The target is Nuclear receptor 2C2-associated protein.

Target sequence: MIHSLVCPETVSRVSSVLNRNTRQFGKKHLFDQEEETCWNSDQGPSQWVVLQFPQRVCVSQLQIQFQGGFSSRQGHLEGSQRGEALRNIVVFYPKDDNSLQTFPVPPTEVDQLKVTFEDTTDLFGRVVIYHLRVLGRKAV

Starting minibinder sequence: ETFLSLAKRMLRELEKKKEKSAQQQLFIEDLKQQIEFFENNPDLSEEIQEEIEAIFLHKIKGHLERTKDEPAIRILEKYQ

Predicted structure:
Amino acid sequence: MIHSLVCPETVSRVSSVLNRNTRQFGKKHLFDQEEETCWNSDQGPSQWVVLQFPQRVCVSQLQIQFQGGFSSRQGHLEGSQRGEALRNIVVFYPKDDNSLQTFPVPPTEVDQLKVTFEDTTDLFGRVVIYHLRVLGRKAV
Amino acid sequence: ETFLSLAKRMLRELEKKKEKSAQQQLFIEDLKQQIEFFENNPDLSEEIQEEIEAIFLHKIKGHLERTKDEPAIRILEKYQ
């Protein structure tokens, strides 16, 4: 019933990439379904991913796989419809390990999402994410 | 053996490989950052140093869980 909402037309942005090495560590690795590739951020007090969908969607679940030691203790999901300010949807609390973790999301219609990772487990504020999966349905 | 010596041995072992997977390159970059941290912070209290070493060891174990690099695993095993 629910399915992946990220598609080739989805526009993505990230807060930073380690040494600006987008080929090796860039945002595309969040969605490429490759087990070995990842988004590897640079240092910072918080890190984020912004997604702009080509149409309105109803988000109901996140799945995230971190590299243990490069995760966050608190994640924050915000969303909006285009042209409006982002609004809080949910706060979630990942475990610091290599597992693919599933976080329920109150079903929310949006065309833009921002996921912010705070309280990082890395001393310098880096995150490393192998998969970011946004699940739900197209809006009716 | 000190944590710094462990990290340097692992880095040398990983850098020997002619071809490196994306996960091995991530591990190399993390080890470099760990080494730089301790070299730039030689005067930490024993308590703080032990806490940071535990954090860094957790990262190393996570990398080895994914890469399954036997020479690096043996280096960690000898360190304890």

All structures and outcomes described here are computed predictions that have not been verified by measurement.

## Lys17Arg

How does Lys17Arg, at a binder loop position with no lasting target contact, alter the interaction?

It leaves the predicted interaction essentially unaltered, so the starting design remains the running best. Arginine finds no stable partner either, and elsewhere the binder's Lys59 loses its packing against target Asp122. Exchanging positive side chains away from the interface probably makes little difference to the target.

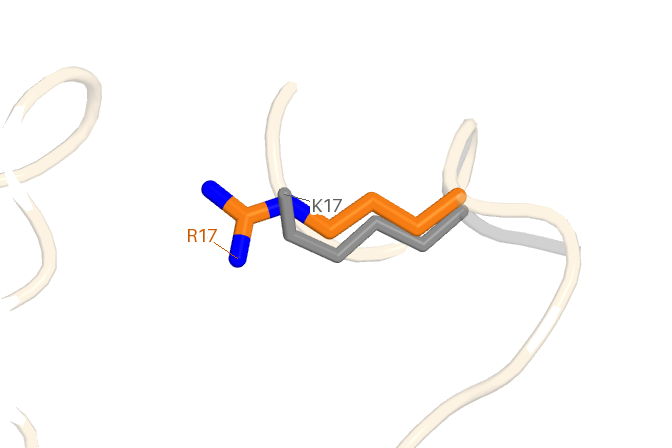
Lys17Arg has no target residue near enough to draw; close-ups show old side chains in gray, new ones in orange and target residues in blue. Each close-up shows one of several predicted models, with close polar atoms joined by dashes; some don't hold up in repeat predictions, and the text doesn't count them.

## Gln33Phe

Is Gln33Phe harmful or helpful, given that this glutamine in the binder's second helix rests against target Phe124 and hydrogen-bonds to target Arg126?

Helpful, according to the prediction, and this design becomes the running best. Phe33 gives up the hydrogen bond and lies against both target residues. An aromatic ring probably suits this spot because it can pack against another ring and against arginine's flat guanidinium group. Nearby, binder Ile55 takes over from binder Phe56 in touching target Leu123.

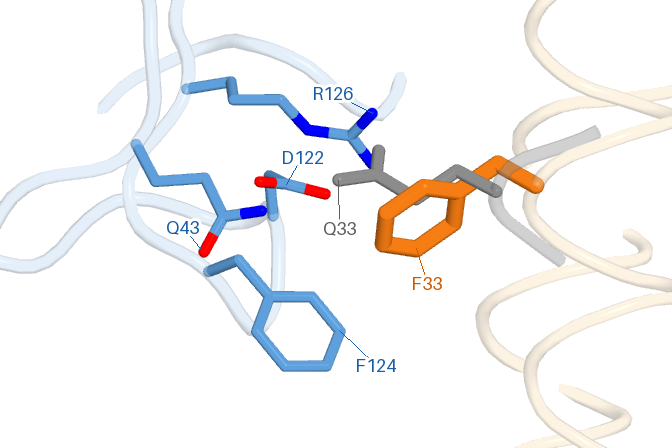
Gln33Phe is shown with target Gln43, Asp122, Phe124 and Arg126.

## Gln25His + Gln34His + His58Tyr

What does Gln25His + Gln34His + His58Tyr do to affinity? In the binder, Gln25 grazes target Gln24, Gln34 has no regular partner, and His58, in the third helix, hydrogen-bonds to the backbone and side chain of target Asp96.

It lowers predicted affinity sharply, and the changes are dropped. His25 settles against target Gln24, while His34 stays unengaged. Tyr58 meets target Gly69 but bonds only to the backbone of Asp96, and binder Gly62 loses its backbone hydrogen bond to target Asn98. The lost bonds may matter, though this design cannot separate the three changes.

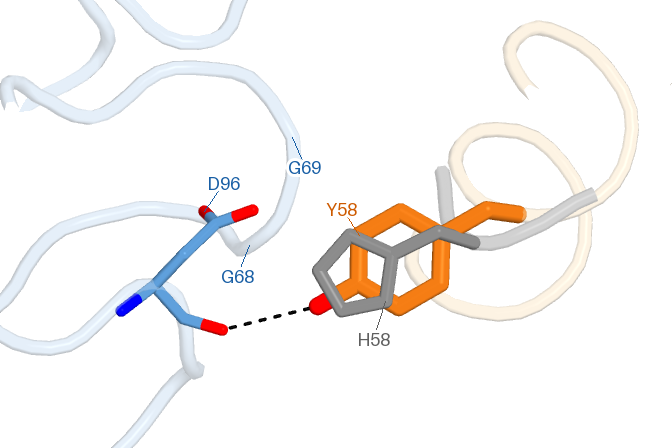
His58Tyr is shown with target Gly68, Gly69 and Asp96.

## His58Tyr

Does His58Tyr alone, replacing the binder's hydrogen-bonding partner for target Asp96, outperform the running best?

No, it is predicted to underperform by a wide margin, so His58 stays. Tyr58 leans on target Gly69 and Asp96 and keeps the bond to the latter's backbone. Again the side-chain bond disappears, as does the link from binder Gly62 to target Asn98. Tyrosine is thus enough to cause a large setback in this setting, perhaps because its larger ring disturbs how the neighboring turn of helix sits.

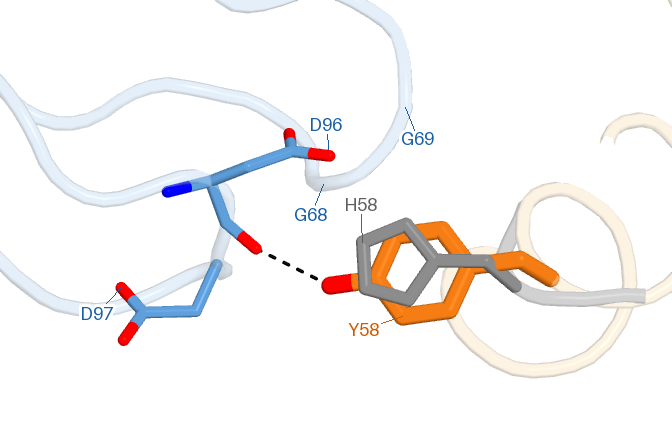
His58Tyr is shown with target Gly68, Gly69, Asp96 and Asp97.

## Gln49Arg

Does binding survive Gln49Arg intact, when the original glutamine in the binder's third helix makes no consistent target contact?

Yes, predicted binding is about the same, and without a gain the change is not kept. Arg49 also stays out of the interface, so its added charge probably has nothing to act on.

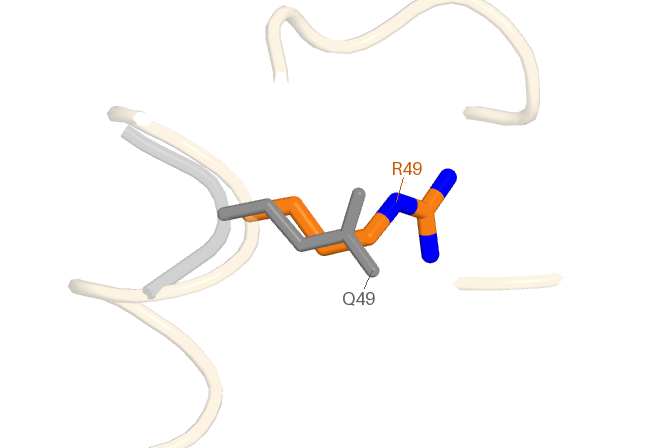
Gln49Arg is shown with no target residue close enough to draw.

## Ile52Tyr + His58Trp + Arg66Asn

Is Ile52Tyr + His58Trp + Arg66Asn likely to strengthen binding? Along the binder's third helix, Ile52 touches target Leu123 and His58 bonds to target Asp96. Arg66 lies against target Asn98 and Tyr130, hydrogen-bonding to that tyrosine and the backbone of target Glu35.

No, it is predicted to weaken binding greatly, and the design is set aside. The binder cannot be placed reliably on the target, so its new contacts are unknown. Adding bulky rings while shortening a far-reaching side chain may spoil the helix's fit, but no single change can be blamed.

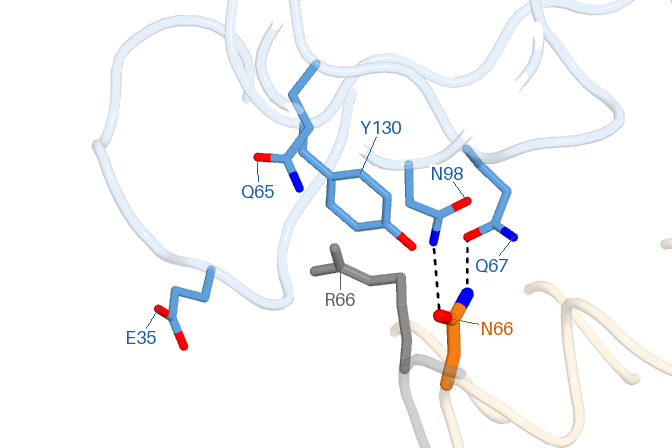
Arg66Asn is shown with target Glu35, Gln65, Gln67, Asn98 and Tyr130.

## Lys59His

How does Lys59His alter the interaction? This lysine in the binder's third helix runs along target Gly69 and Phe70, hydrogen-bonds to the Gly69 backbone and forms a salt bridge with target Asp122, close to the positive target Arg126.

The predicted interaction is greatly diminished, so Lys59 stays. His59 keeps the backbone bond and touches target Gly69, Phe70 and Asp122, but the salt bridge is gone. Binder His58 and Gly62 also lose hydrogen bonds. Shorter and mostly uncharged, histidine probably cannot stand in for lysine's charged tip.

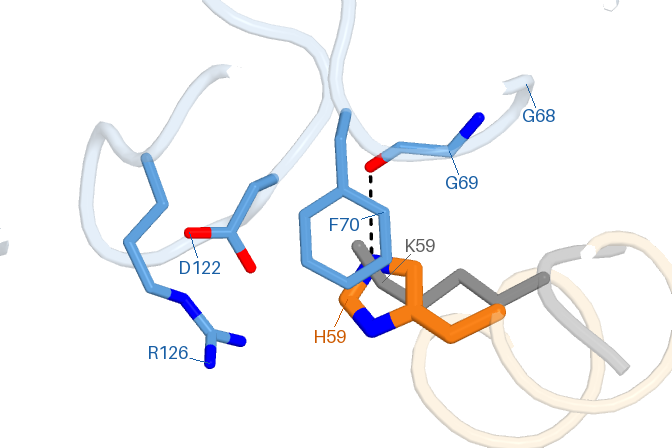
Lys59His is shown with target Gly68, Gly69, Phe70, Asp122 and Arg126.

## Phe33Met + Lys59Ala + Arg66Val

Is Phe33Met + Lys59Ala + Arg66Val harmful or helpful? It replaces the binder's ring against target Phe124 and Arg126, its salt bridge to target Asp122, and the arginine spanning target Glu35, Asn98 and Tyr130.

Harmful, the prediction suggests, and none of it is kept. Met33 retains the ring's partners and adds target Gln43. Ala59 reaches only target Phe70, and Val66 touches target Gln67 and Tyr130 without arginine's hydrogen bonds. Taken together, the new packing seems not to repay the lost polar interactions.

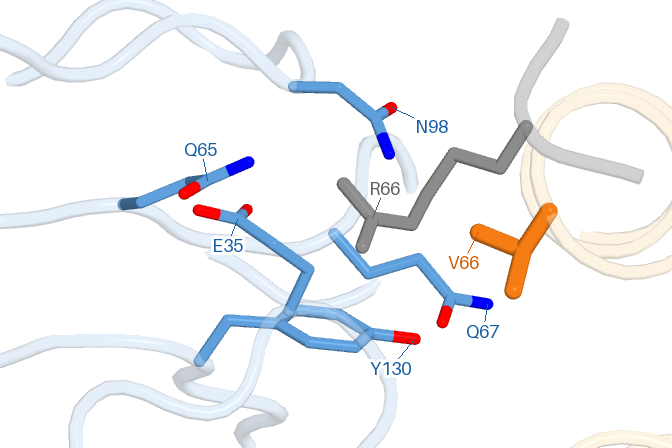
Arg66Val is shown with target Glu35, Gln65, Gln67, Asn98 and Tyr130.

## Ser21Asp

What does Ser21Asp do to affinity, in a binder loop where serine only brushes target Glu36?

It lowers predicted affinity, so serine remains. Asp21 has no persistent target contact. Neighboring binder residues gain contacts, but binder His58 loses its bond to the backbone of target Asp96. One plausible cause is repulsion between the new negative charge and the target's acidic Glu35 and Glu36.

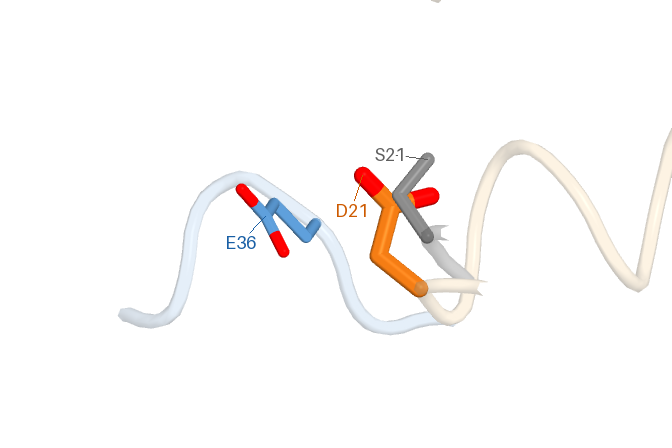
Ser21Asp is shown with target Glu36.

## Lys59Ala

Does Lys59Ala alone, replacing the binder side chain that engages target Gly69, Phe70 and Asp122, outperform the running best?

No, its modelled binding is far weaker, and it is discarded. Ala59 holds on to Phe70 only. Binder Phe33 also parts from target Phe124, and binder Ile55 from target Leu123, suggesting that lysine helps seat the surrounding interface. The setback was smaller when Phe33Met and Arg66Val came along, so the effect of a change appears to depend on its company.

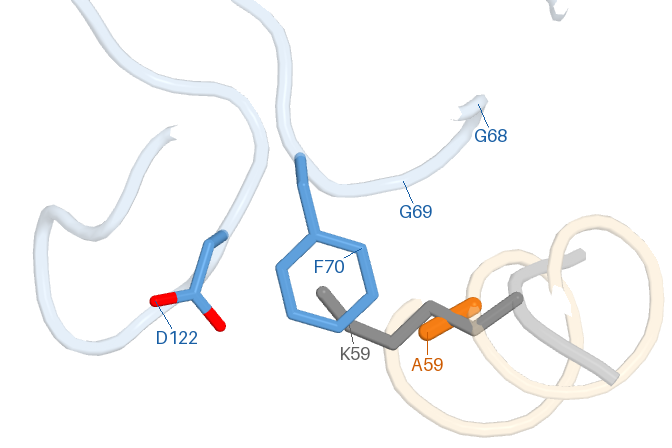
Lys59Ala is shown with target Gly68, Gly69, Phe70 and Asp122.

## Gln25His + His58Tyr + Gly62Asn

Does binding survive Gln25His + His58Tyr + Gly62Asn intact? Binder Gln25 skims target Gln24, His58 bonds to target Asp96, and Gly62, a helical turn further on, uses its backbone to hydrogen-bond to target Gln67 and Asn98.

Yes, and it is predicted to improve, so all three changes join Phe33 in the running best. His25 still only skims target Gln24, and Tyr58 touches target Gly69 and bonds to the Asp96 backbone. Asn62 preserves glycine's backbone bonds, nestles against target Gly68 and Asn98, and adds a side-chain hydrogen bond to Asn98.

The earlier Tyr58 designs both lost the backbone link to target Asn98. Asparagine may secure that link and so accommodate the tyrosine, although no design tests Gly62Asn alone.

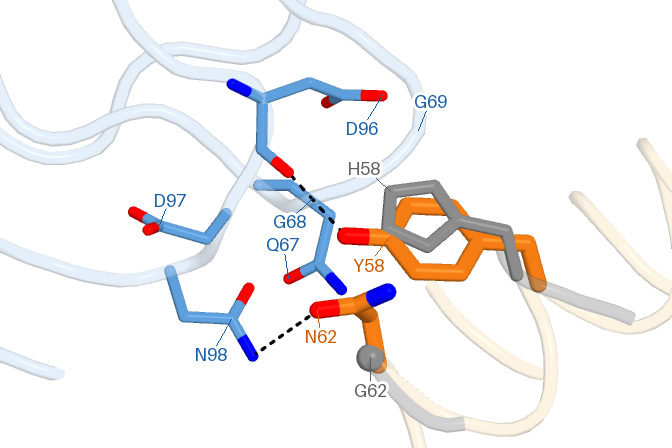
Gly62Asn and His58Tyr are shown with target Gln67, Gly68, Gly69, Asp96, Asp97 and Asn98.

## Gln24Asp + Glu36Ser + Arg66Lys

Is Gln24Asp + Glu36Ser + Arg66Lys likely to strengthen binding? The binder's own Gln24 and Glu36, in its second helix, lack stable target contacts, while Arg66 touches target Asn98 and hydrogen-bonds to target Glu35 and Tyr130.

Yes, stronger binding is predicted, and this becomes the running best. Asp24 and Ser36 remain unengaged, and Lys66 lies against target Asn98 and Tyr130 without arginine's hydrogen bonds. Binder His25, Leu26 and Glu29 gain packing against target Gln24, Phe25 and Leu18, respectively. A closer fit of the second helix may explain the gain, but which change produces it is unresolved.

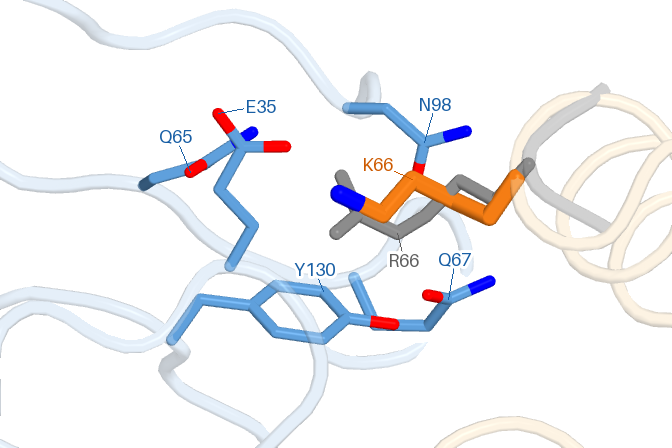
Arg66Lys is shown with target Glu35, Gln65, Gln67, Asn98 and Tyr130.

## Ala22Gly + Phe37Gln + Ile55Leu

How does Ala22Gly + Phe37Gln + Ile55Leu alter the interaction? In the binder's second helix, Ala22 touches target Glu36 and Thr37, and Phe37 meets target Phe124. In the third, Ile55 rests on target Leu123.

The modelled interaction is much diminished, and the running best stands. Gly22 makes only glancing contact with target Leu18, Phe25 and Asn40, while Gln37 and Leu55 have no lasting partners. Binder Leu26 also leaves target Cys38 and Gln67. Lost nonpolar packing is the likely cause, and glycine may loosen the helix too, but the individual contributions are unknown.

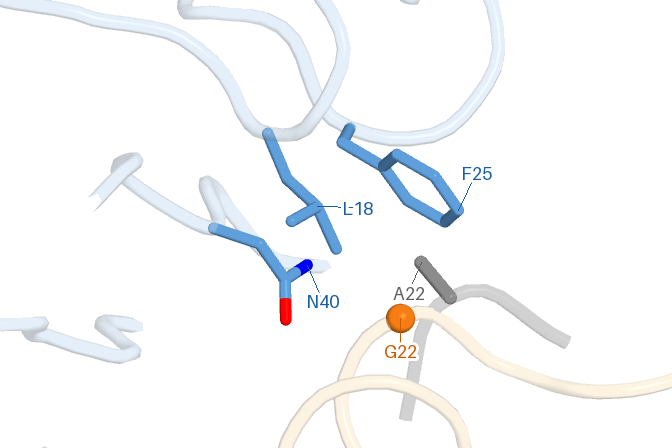
Ala22Gly is shown with target Leu18, Phe25 and Asn40, with the old binder laid onto the new pose.

## Lys66Gln

Is Lys66Gln harmful or helpful, where the binder's lysine lies against target Asn98 and Tyr130?

Neither, as far as the prediction shows, so Lys66 is retained. Gln66 touches only Asn98, but binder Gln23 picks up target Tyr130 and binder His63 gains a hydrogen bond to target Gln67. These contacts may offset the loss, and a positive charge at position 66 seems dispensable.

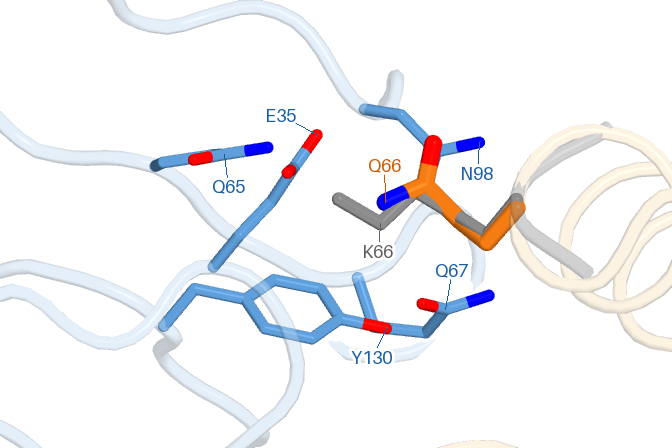
Lys66Gln is shown with target Glu35, Gln65, Gln67, Asn98 and Tyr130.

## Phe33Trp + Lys59Tyr + Asn62Thr

What does Phe33Trp + Lys59Tyr + Asn62Thr do to affinity? Binder Phe33 now touches target Gln43, Phe124 and Arg126, Lys59 pairs with target Asp122, and Asn62 engages target Gln67, Gly68 and Asn98.

It lowers computed affinity steeply, and the changes are dropped. The binder shifts on the target, and none of the new side chains finds a stable contact. The larger rings may not fit the original site, and threonine is less suited to a helix, but these effects cannot be told apart from the loss of the salt bridge.

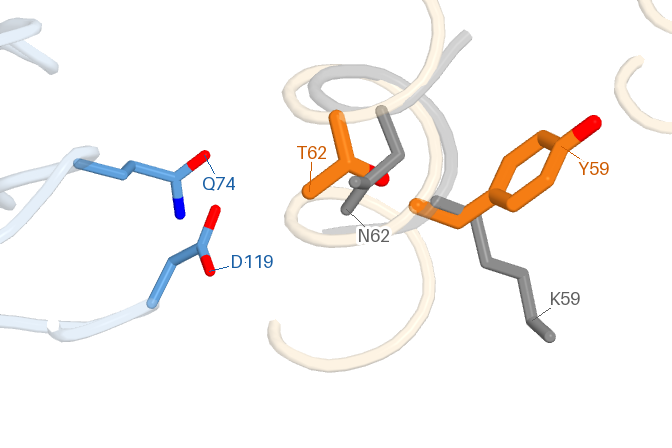
Lys59Tyr and Asn62Thr are shown with target Gln74 and Asp119, with the old binder laid onto the new pose.

## Gln23Asp + Tyr58Arg + Lys59Gln

Does Gln23Asp + Tyr58Arg + Lys59Gln outperform the running best? Binder Gln23, in the second helix, touches target Glu36, Tyr58 contacts target Gly69 and Asp96, and Lys59 bridges to target Asp122.

No, it is predicted to fall far short and is not kept. No dependable arrangement of the complex emerges, so contacts cannot explain the result. Placing an acid near target Glu36 and removing the charged partner of target Asp122 are both possible liabilities.

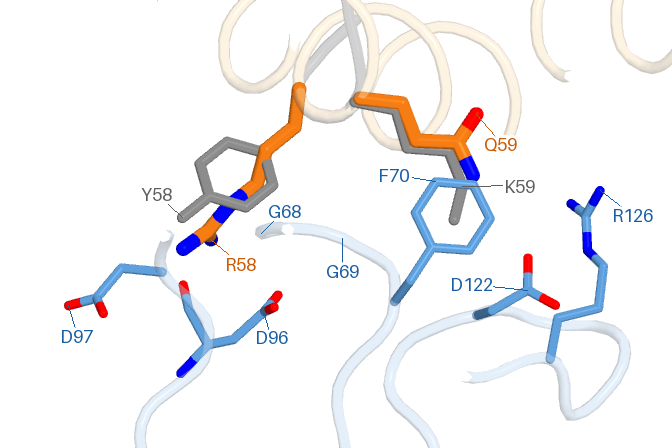
Lys59Gln and Tyr58Arg are laid onto the earlier design's pose, with target residues including Gly69, Phe70, Asp96 and Asp122.

## Glu29Leu + Lys59Asn + Glu65Leu

Does binding survive Glu29Leu + Lys59Asn + Glu65Leu intact? Binder Glu29, in the second helix, touches target Leu18 and Phe25. In the third, Lys59 engages target Gly69, Phe70 and Asp122, and Glu65 hydrogen-bonds to target Asn98.

No, predicted binding weakens, and the running best is unchanged. Leu29 keeps only Phe25, Asn59 keeps only Phe70, and Leu65 hardly reaches Asn98, which also loses its bond to the side chain of binder Asn62. The missing polar links probably matter, consistent with the other designs lacking Lys59, though the leucines may share responsibility.

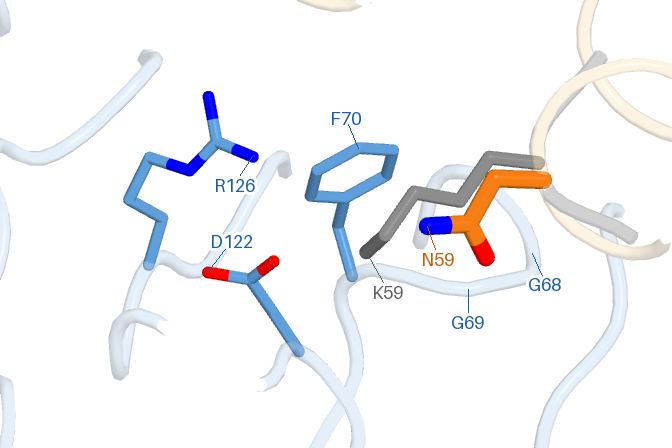
Lys59Asn is shown with target Gly68, Gly69, Phe70, Asp122 and Arg126.

## Which design is best overall?

The best carries Gln24Asp + Gln25His + Gln33Phe + Glu36Ser + His58Tyr + Gly62Asn + Arg66Lys. It is predicted to bind far better than the starting design, with a confidently modelled interface.

Final sequence: ETFLSLAKRMLRELEKKKEKSAQDHLFIEDLKFQISFFENNPDLSEEIQEEIEAIFLYKIKNHLEKTKDEPAIRILEKYQ

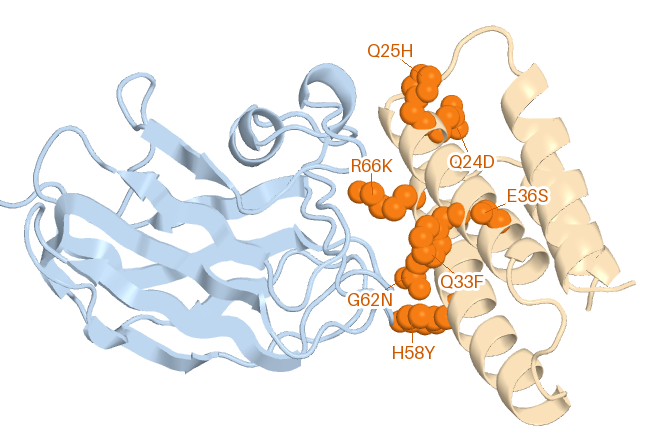
The final complex is shown with the target in pale blue, the binder in pale orange and side chains that differ from the start as orange spheres.

## What does this target want from a binder?

The predictions most consistently favor lysine at binder position 59, where it reaches the backbone of target Gly69 and the charge of target Asp122. Every design replacing it fares worse.

They also favor phenylalanine at binder position 33, against target Phe124 and Arg126, the only gain traced to a single change. Binder Phe37, Ile52 and Ile55 complete a nonpolar cover over target Leu123 and Phe124. Further along the interface, binder Ala22 sits on target Glu36 and Thr37, and binder Leu26 fits among target Phe25, Cys38, Asn40, Gln67 and Val128.

Around target Asn98, the favored design offers hydrogen-bonding side chains, Asn62 and Glu65. Binder Tyr58 does well only in designs that also carry Asn62, while position 66 accepts lysine or glutamine about equally.

The predictions argue against aspartate at binder position 21, tyrosine at 58 alongside Gly62, and combinations that strip away nonpolar packing or crowd the interface with larger rings. Arginine at the non-contacting binder positions 17 and 49 brings no expected benefit.